# Side-chain replacements in a minibinder against the mini-circle protein

The site on the bacterial mini-circle protein poses a problem of mixed chemistry. Its largely helical surface places aromatic rings beside very small residues, with charges of both signs nearby, so a binder must fit uneven nonpolar terrain while accommodating polar groups.

Target sequence: MNGFLDFQRATFAWKCAGLSAEQLRQPLPPSAMTLVGMMKHLALVEDDWFGYCLGNEPEREPWSGVDWKATPDWEWETALTDDPADVRTLWETSASRAREASRRVYETEGLGSLMKRPYPDGRAMSLRWILTHMVEEYSRHNGHADLLRESIDGRVGE

Starting binder sequence: GREERIQALRERLVELNVKMLRGEATEADEREAMSIVRQLLRLGASPDSIEEYAFSKFDEYAEANGIDPDVNFEVQDEAADLFAEVVWEELAAQ

This is the structural model for those sequences.
Amino acid sequence: MNGFLDFQRATFAWKCAGLSAEQLRQPLPPSAMTLVGMMKHLALVEDDWFGYCLGNEPEREPWSGVDWKATPDWEWETALTDDPADVRTLWETSASRAREASRRVYETEGLGSLMKRPYPDGRAMSLRWILTHMVEEYSRHNGHADLLRESIDGRVGE
Amino acid sequence: GREERIQALRERLVELNVKMLRGEATEADEREAMSIVRQLLRLGASPDSIEEYAFSKFDEYAEANGIDPDVNFEVQDEAADLFAEVVWEELAAQ
């Protein structure tokens, strides 16, 4: 599961490689999604599941100050004005932390280990579910990335 | 030509993956597999296309040889991690 997720991460990086800042910010209408927005979104999802939920860690920057009720698309919107190199570093760092956290829990507790921060109603997802969900998340966005990439420079991801 | 090289490399990668499934792969075999993935990427094969071909014999081989499905999955997962490592290395070299 960790290896398949790592492959999805690497595949996403491959689909985003070699593009200018303008290209990374290019949407495919009617969708407002962009590759750079997707990258920042995936960084958030990595930190949320593997840090905040799995490890019961405090919310990290840049997420910790965000008013999600007022700005539910904050990461997508702010990515459009960020330096894309900074977004790439953020995402790579979040993914690296997530990989290490997942590996540590797998090796010590196994796939059945429950996240240390349950929902308010007491439900807690297992590492197995989190890894499966993340593969689903990346696969969906890699499909979006294929269409975006093709519209940007004609490169087909499959 | 280029297509013949791609085909030969993909077939060798399948052989190395099966060797890994048998528990017989050495560190040299792992280095060879990583070198093959690198060569395929440089020849223009996408990561998705490399994985699809290279993983095509795991389940068939495991069934035919009575290999535990959980072991088969774990080996596939390790192979995917090795592929991811090469993709990351190639991106860093650009």
């Amino acid at each position: 599961m960790n290896g398949f997720l790592d492959f999805q991460r690497a595949t996403f990086a491959w689909k985003c490689a070699g593009l200018s800042a303008e290209q990374l910010r290019q949407p495919l209408p009617p969708s407002a999604m962009t590759l750079v927005g997707m990258m920042k979104h995936l960084a958030l999802v990595e930190d949320d599941w593997f840090g905040y939920c799995l490890g019961n860690e405090p919310e990290r920057e840049p997420w910790s100050g965000v008013d999600w009720k007022a700005t539910p698309d904050w990461e997508w919107e702010t990515a459009l004005t960020d330096d894309p190199a900074d977004v790439r570093t953020l995402w790579e760092t979040s993914a690296s932390r997530a990989r290490e956290a997942s590996r540590r829990v797998y090796e010590t507790e196994g796939l059945g280990s429950l996240m240390k921060r349950p929902y308010p109603d007491g439900r807690a997802m297992s590492l197995r579910w989190i890894l499966t969900h993340m593969v689903e998340e990346y696969s969906r966005h890699n499909g979006h990335a294929d269409l975006l990439r093709e519209s940007i420079d004609g490169r087909v991801g499959e | 030509g280029r297509e013949e090289r791609i085909q030969a490399l993909r077939e060798r990668l399948v052989e190395l993956n099966v060797k890994m499934l048998r528990g017989e792969a050495t560190e040299a075999d792992e280095r060879e597999a990583m070198s093959i993935v690198r060569q395929l990427l440089r020849l223009g094969a996408s990561p998705d296309s490399i994985e699809e071909y290279a993983f095509s014999k795991f389940d068939e081989y495991a069934e035919a040889n009575g290999i535990d499905p959980d072991v088969n999955f774990e080996v596939q997962d390790e192979a995917a991690d090795l592929f991811a490592e090469v993709v990351w290395e190639e991106l860093a070299a650009q």

The 94-residue binder meets the site mainly through its third and fourth helices. Each trial makes one replacement in the parent, meaning the best design so far. Every structure and every effect on binding described here comes from computation rather than experiment.

## 1. D48->Y

D48->Y is predicted to impair binding. In the parent, D48 on the third helix forms a salt bridge with target K15, despite lying near target E158. Tyrosine cannot supply that charge, which may explain the loss, but the variant is not placed reliably enough to describe its contacts.

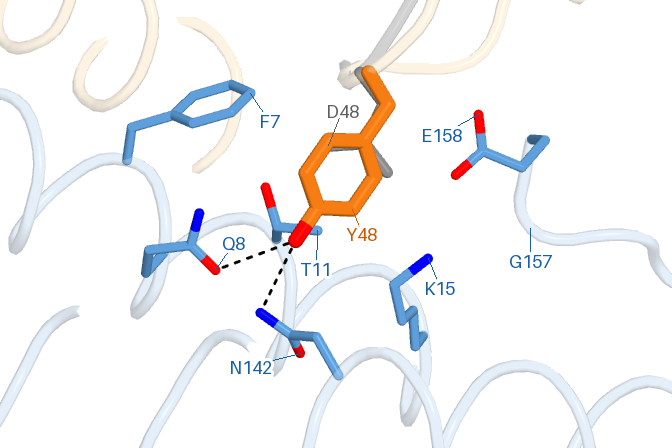
D48->Y, with the old side chain in gray, the new one in orange, and target residues including K15 and E158 in blue. Each close-up shows one of several predicted models, with close polar atoms joined by dashes; a bond that most other predictions lack is treated as absent in the text.

## 2. P47->W

Where P47->W is made, predicted affinity is roughly preserved. Tryptophan keeps this third-helix position against target F7 and W14, and adds packing and a hydrogen bond to target T11. The neighboring salt bridge from binder D48 disappears, possibly cancelling the gain, and the parent stands.

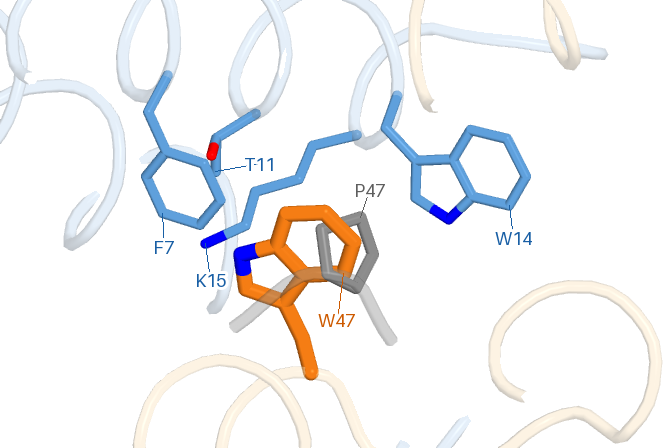
P47->W beside target F7, T11, W14 and K15, with the old binder laid onto the new pose.

## 3. V87->Y

Taken alone, the V87->Y variant may well bind less tightly than the parent, according to the prediction. V87, on the fourth helix, rests against target A10 and W14. A phenol ring may be too large for that space, although the variant's binding geometry is uncertain.

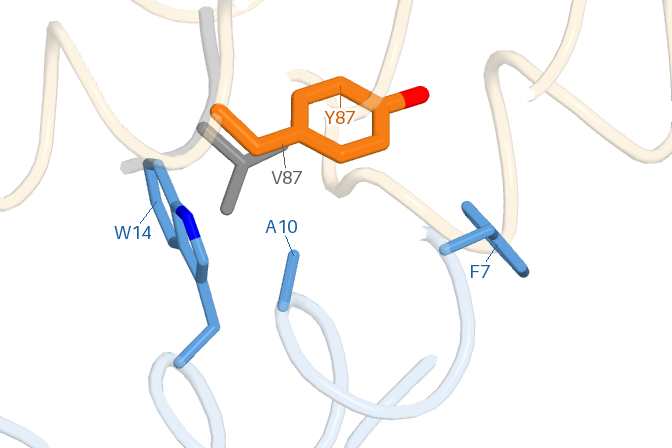
V87->Y with target F7, A10 and W14.

## 4. F73->L

F73->L makes predicted binding stronger and is carried forward. Phenylalanine on the fourth helix touches target M1 and F4, whereas leucine touches only F4. Farther along, binder W88 gains a hydrogen bond to target D6, suggesting that the smaller residue lets the helix settle differently.

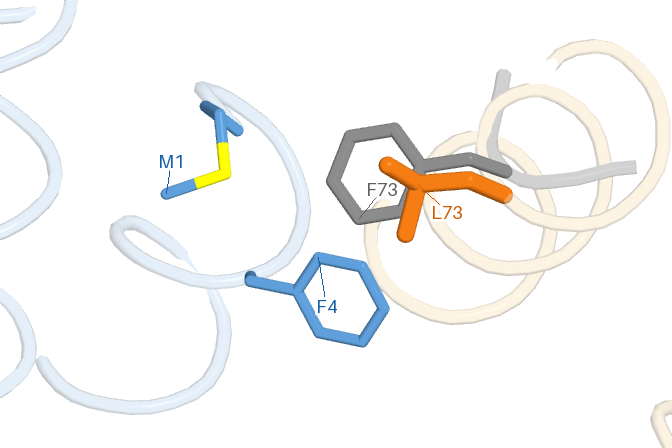
F73->L with target M1 and F4.

## 5. W88->M

In the W88->M variant, modelled recognition of the target is poorer. The fourth-helix tryptophan lies across target R9, A10, A13 and W91 and donates a hydrogen bond to target D6. Methionine, lacking both the broad ring and the donor, reaches only A10 and A13. Binder L73 and A84 also lose touch with target F4 and F7, respectively.

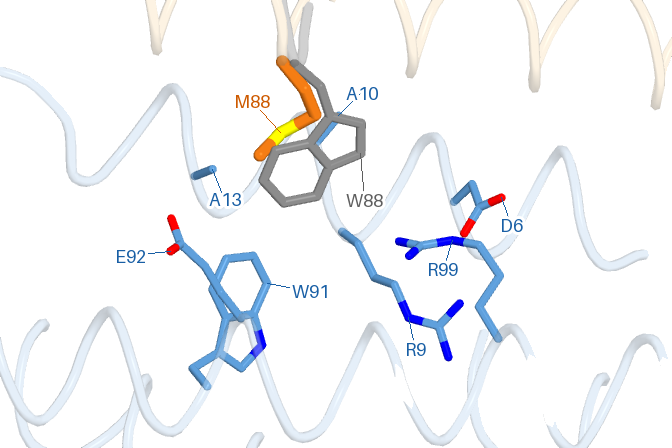
W88->M among target D6, R9, A10, A13 and W91.

## 6. D77->I

D77->I is expected to impair binding. D77, on the fourth helix, sits against target M1, G3 and F4 and hydrogen-bonds to their backbone. Isoleucine retains only packing with F4, and a new contact between binder A80 and target G3 apparently cannot compensate.

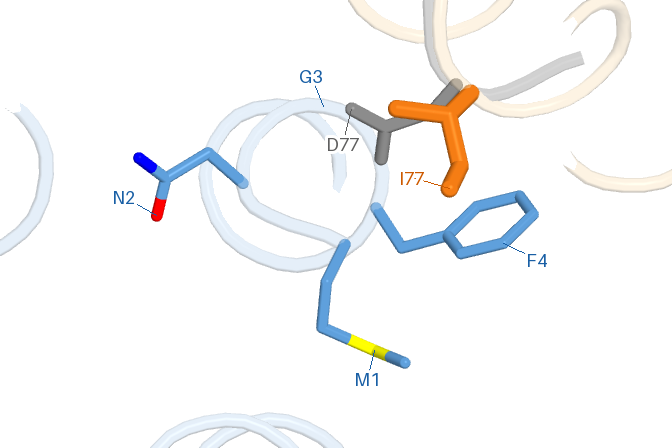
D77->I with target M1, N2, G3 and F4.

## 7. D48->K

Where D48->K is made, predicted affinity falls steeply, and no dependable arrangement of the complex emerges. The parent's aspartate pairs with target K15, so lysine would plausibly turn attraction into repulsion, even with acidic target D146 nearby. This fits the milder loss with neutral tyrosine.

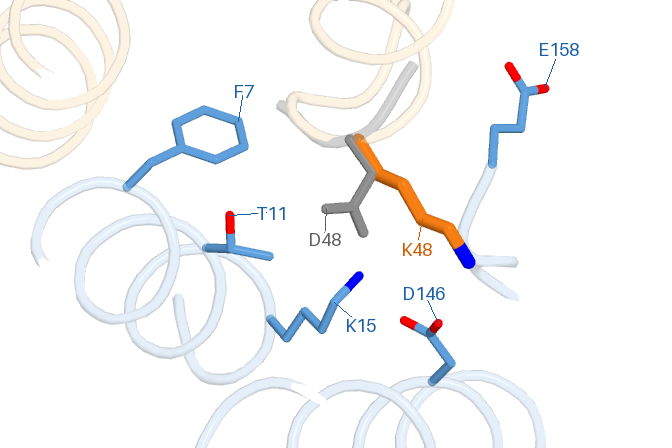
D48->K near target K15, D146 and E158.

## 8. L91->A

Taken alone, the L91->A variant is expected to bind far more tightly than the parent, which it replaces. Both residues contact target A13 and W14 from the end of the fourth helix. With alanine, binder Q94 meets target A17 and hydrogen-bonds to target R155, while binder L41 and L73 release target W14 and F4, respectively. Less bulk may let the binder's tail approach the surface.

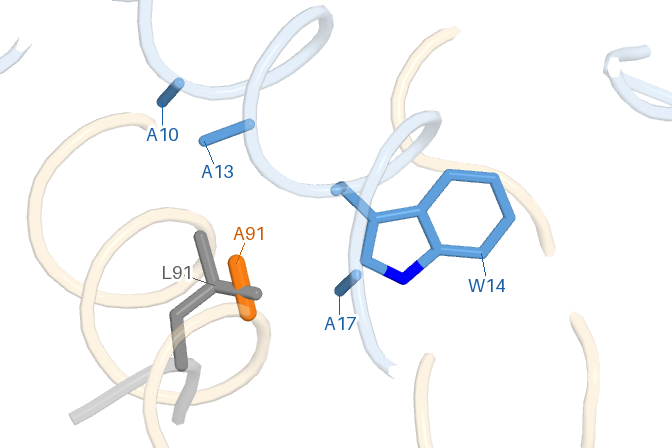
L91->A with target A10, A13, W14 and A17.

## 9. Q94->R

In the Q94->R variant, computed recognition is essentially intact, and glutamine stays. At the binder's terminus, arginine keeps the contact with target A17 but trades the hydrogen bond to target R155 for packing and a backbone hydrogen bond with target W14. Binder L41 also regains W14. Repulsion from target R149 and R155 may offset these additions.

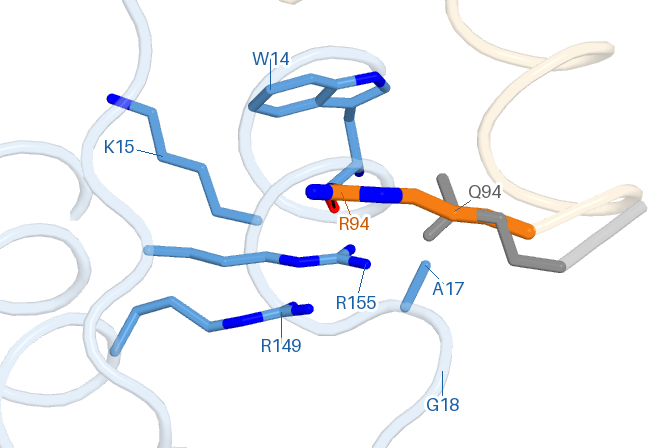
Q94->R near target W14, A17, R149 and R155.

## 10. A91->G

A91->G makes predicted binding much weaker. Alanine sits against target A13 and W14, whereas glycine only grazes target W14 and A17. Although binder L73 and A80 pick up target F4 and G3, respectively, removing the methyl group likely costs both local packing and helix stability.

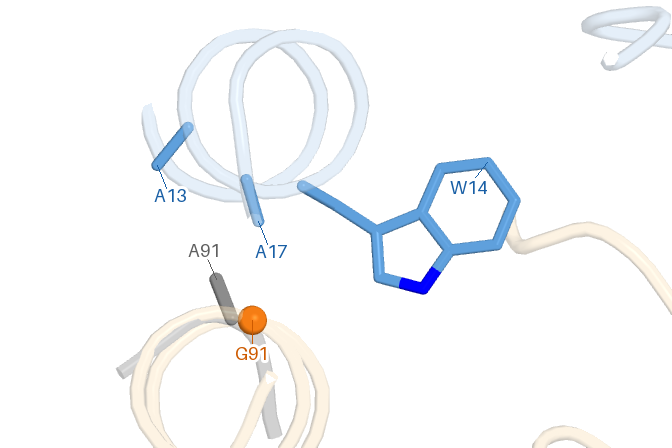
A91->G with target A13, W14 and A17.

## 11. F58->M

F58->M is predicted to improve binding, and the variant becomes the parent. Neither residue at this third-helix position contacts the target consistently. Binder L73 recovers its contact with target F4, but that also occurs with A91->G, so the contacts do not explain the gain.

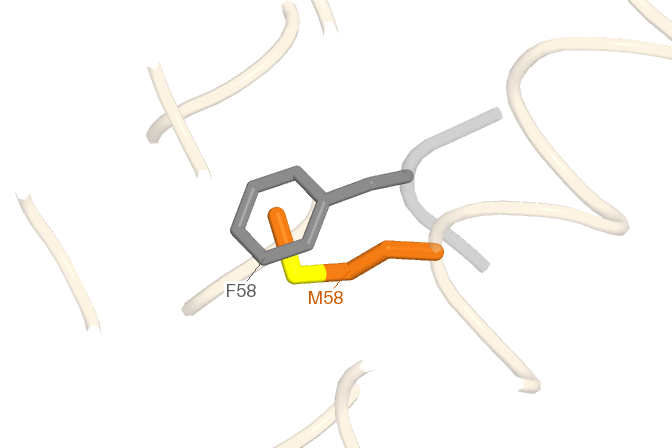
F58->M, with no target residue close enough to be drawn.

## 12. D77->G

Where D77->G is made, predicted affinity slips. Glycine merely brushes target G3 and F4, and the hydrogen bonds to the target backbone vanish. Together with the isoleucine result, this suggests that the carboxylate matters, as aspartate is well suited to the free amide groups at the start of a helix.

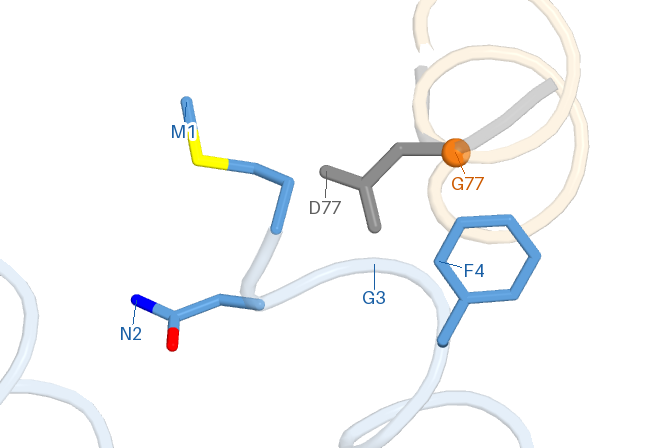
D77->G with target M1, N2, G3 and F4.

## 13. D81->S

Taken alone, the D81->S variant is predicted to bind about as tightly as the parent, which is retained. D81, on the fourth helix, forms a salt bridge with target R103 but lies near target D6. Serine sheds attraction and repulsion together, perhaps an even exchange. It skims target G3, which binder A80 now also contacts.

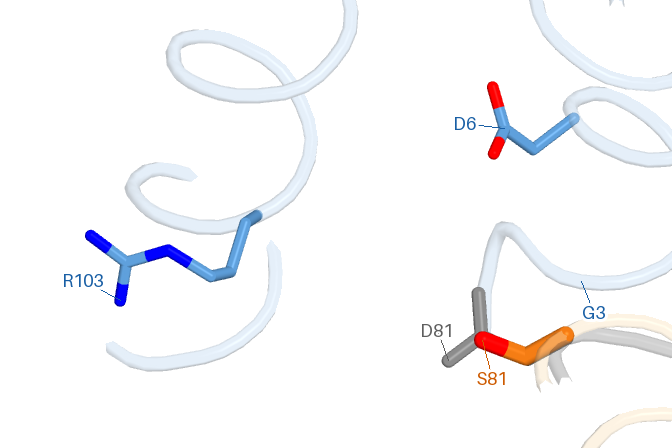
D81->S with target G3, D6 and R103.

## 14. L73->V

L73->V makes modelled binding little different, so leucine remains. Both side chains lean on target F4, and a modest aliphatic group seems sufficient there.

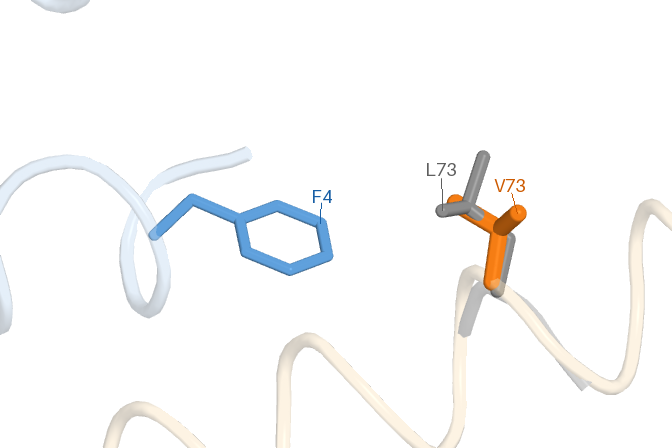
L73->V beside target F4.

## 15. D81->P

In the D81->P variant, predicted recognition is far poorer. Proline contacts target G3 and gives up the salt bridge. Binder A80 shifts from target F4 to G3, binder A84 leaves target F7, and binder W88 loses its hydrogen bond to target D6 while meeting target E92. Since serine is tolerated, distortion of the helix is a likelier cause than the missing charge.

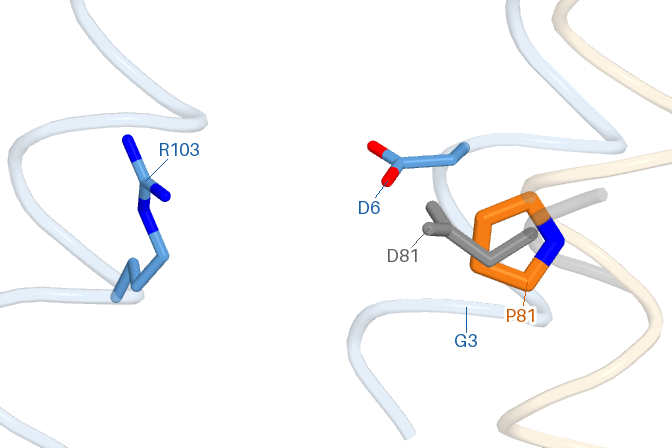
D81->P with target G3, D6 and R103.

## 16. W88->M

W88->M is predicted to impair binding in this parent too. Methionine now reaches target W91 as well as A10 and A13, but still forfeits the packing with target R9 and the hydrogen bond to target D6. The repeated loss suggests that the indole itself is valuable.

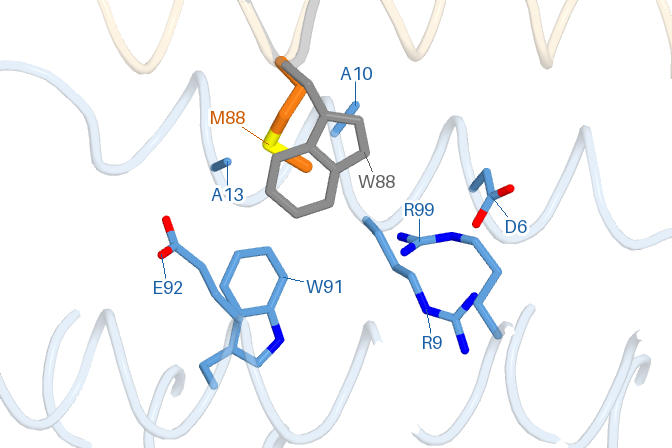
W88->M with target D6, R9, A10, A13 and W91.

## 17. A91->R

Where A91->R is made, computed affinity drops sharply. The variant cannot be positioned with confidence, so its contacts are unknown. Alanine's advantage over leucine implies limited room against target A13 and W14, where a long, charged side chain would presumably fit badly.

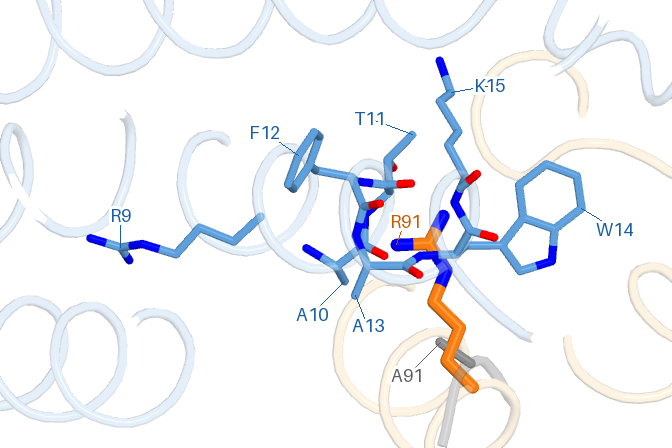
A91->R near target A10, A13 and W14, with the variant laid onto the earlier design's pose.

## 18. D77->F

Taken alone, the D77->F variant is expected to bind far less tightly than the parent. The ring touches target M1 and F4 but, like isoleucine and glycine, cannot reproduce aspartate's hydrogen bonds. Its bulk may add to the penalty, even though binder D81 no longer lies near the like charge of target D6.

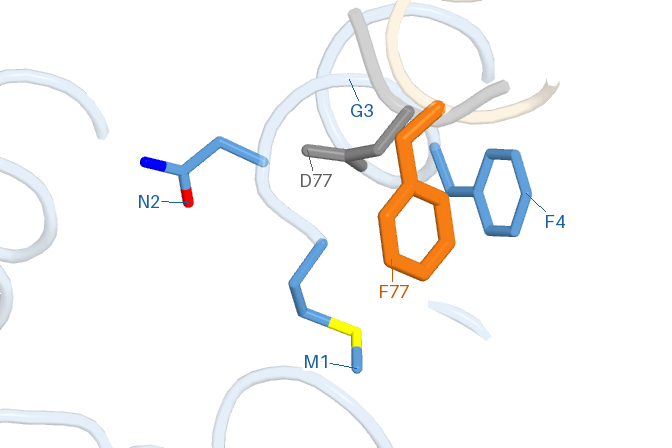
D77->F with target M1, N2, G3 and F4.

## What the predictions favor

The best design combines F73->L, L91->A and F58->M. It is predicted to bind far better than the start, through a confidently modelled interface.

Final binder sequence: GREERIQALRERLVELNVKMLRGEATEADEREAMSIVRQLLRLGASPDSIEEYAFSKMDEYAEANGIDPDVNLEVQDEAADLFAEVVWEEAAAQ

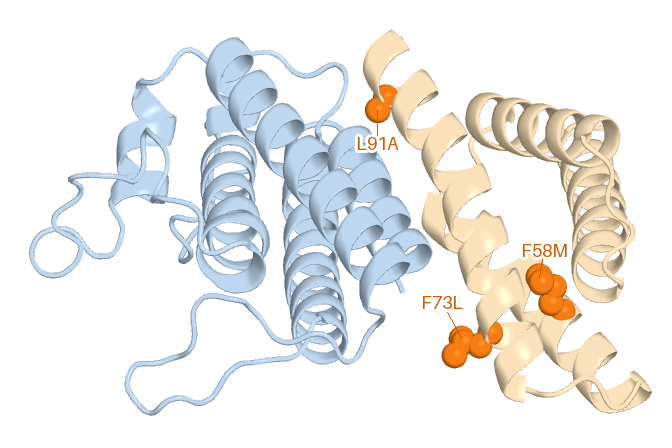
The final complex, with the target in pale blue, the binder in pale orange, and side chains that differ from the start as orange spheres.

The predictions favor three anchors on the binder: an aspartate at 77 for the backbone at the target's amino terminus, an aspartate at 48 facing target K15, and a tryptophan at 88 that covers the target helix and hydrogen-bonds to target D6.

Several nonpolar positions favor compact side chains. Binder position 91 does best with alanine against target A13 and W14, position 87 prefers valine to tyrosine, and position 73 accepts leucine or valine against target F4. Away from the interface, methionine is preferred to phenylalanine at binder position 58, while binder positions 47, 81 and 94 allow some variation.

The predictions disfavor bulk or glycine at 91, a positive charge at 48, loss of the hydrogen-bonding groups at 77 and 88, and proline within the fourth helix at 81.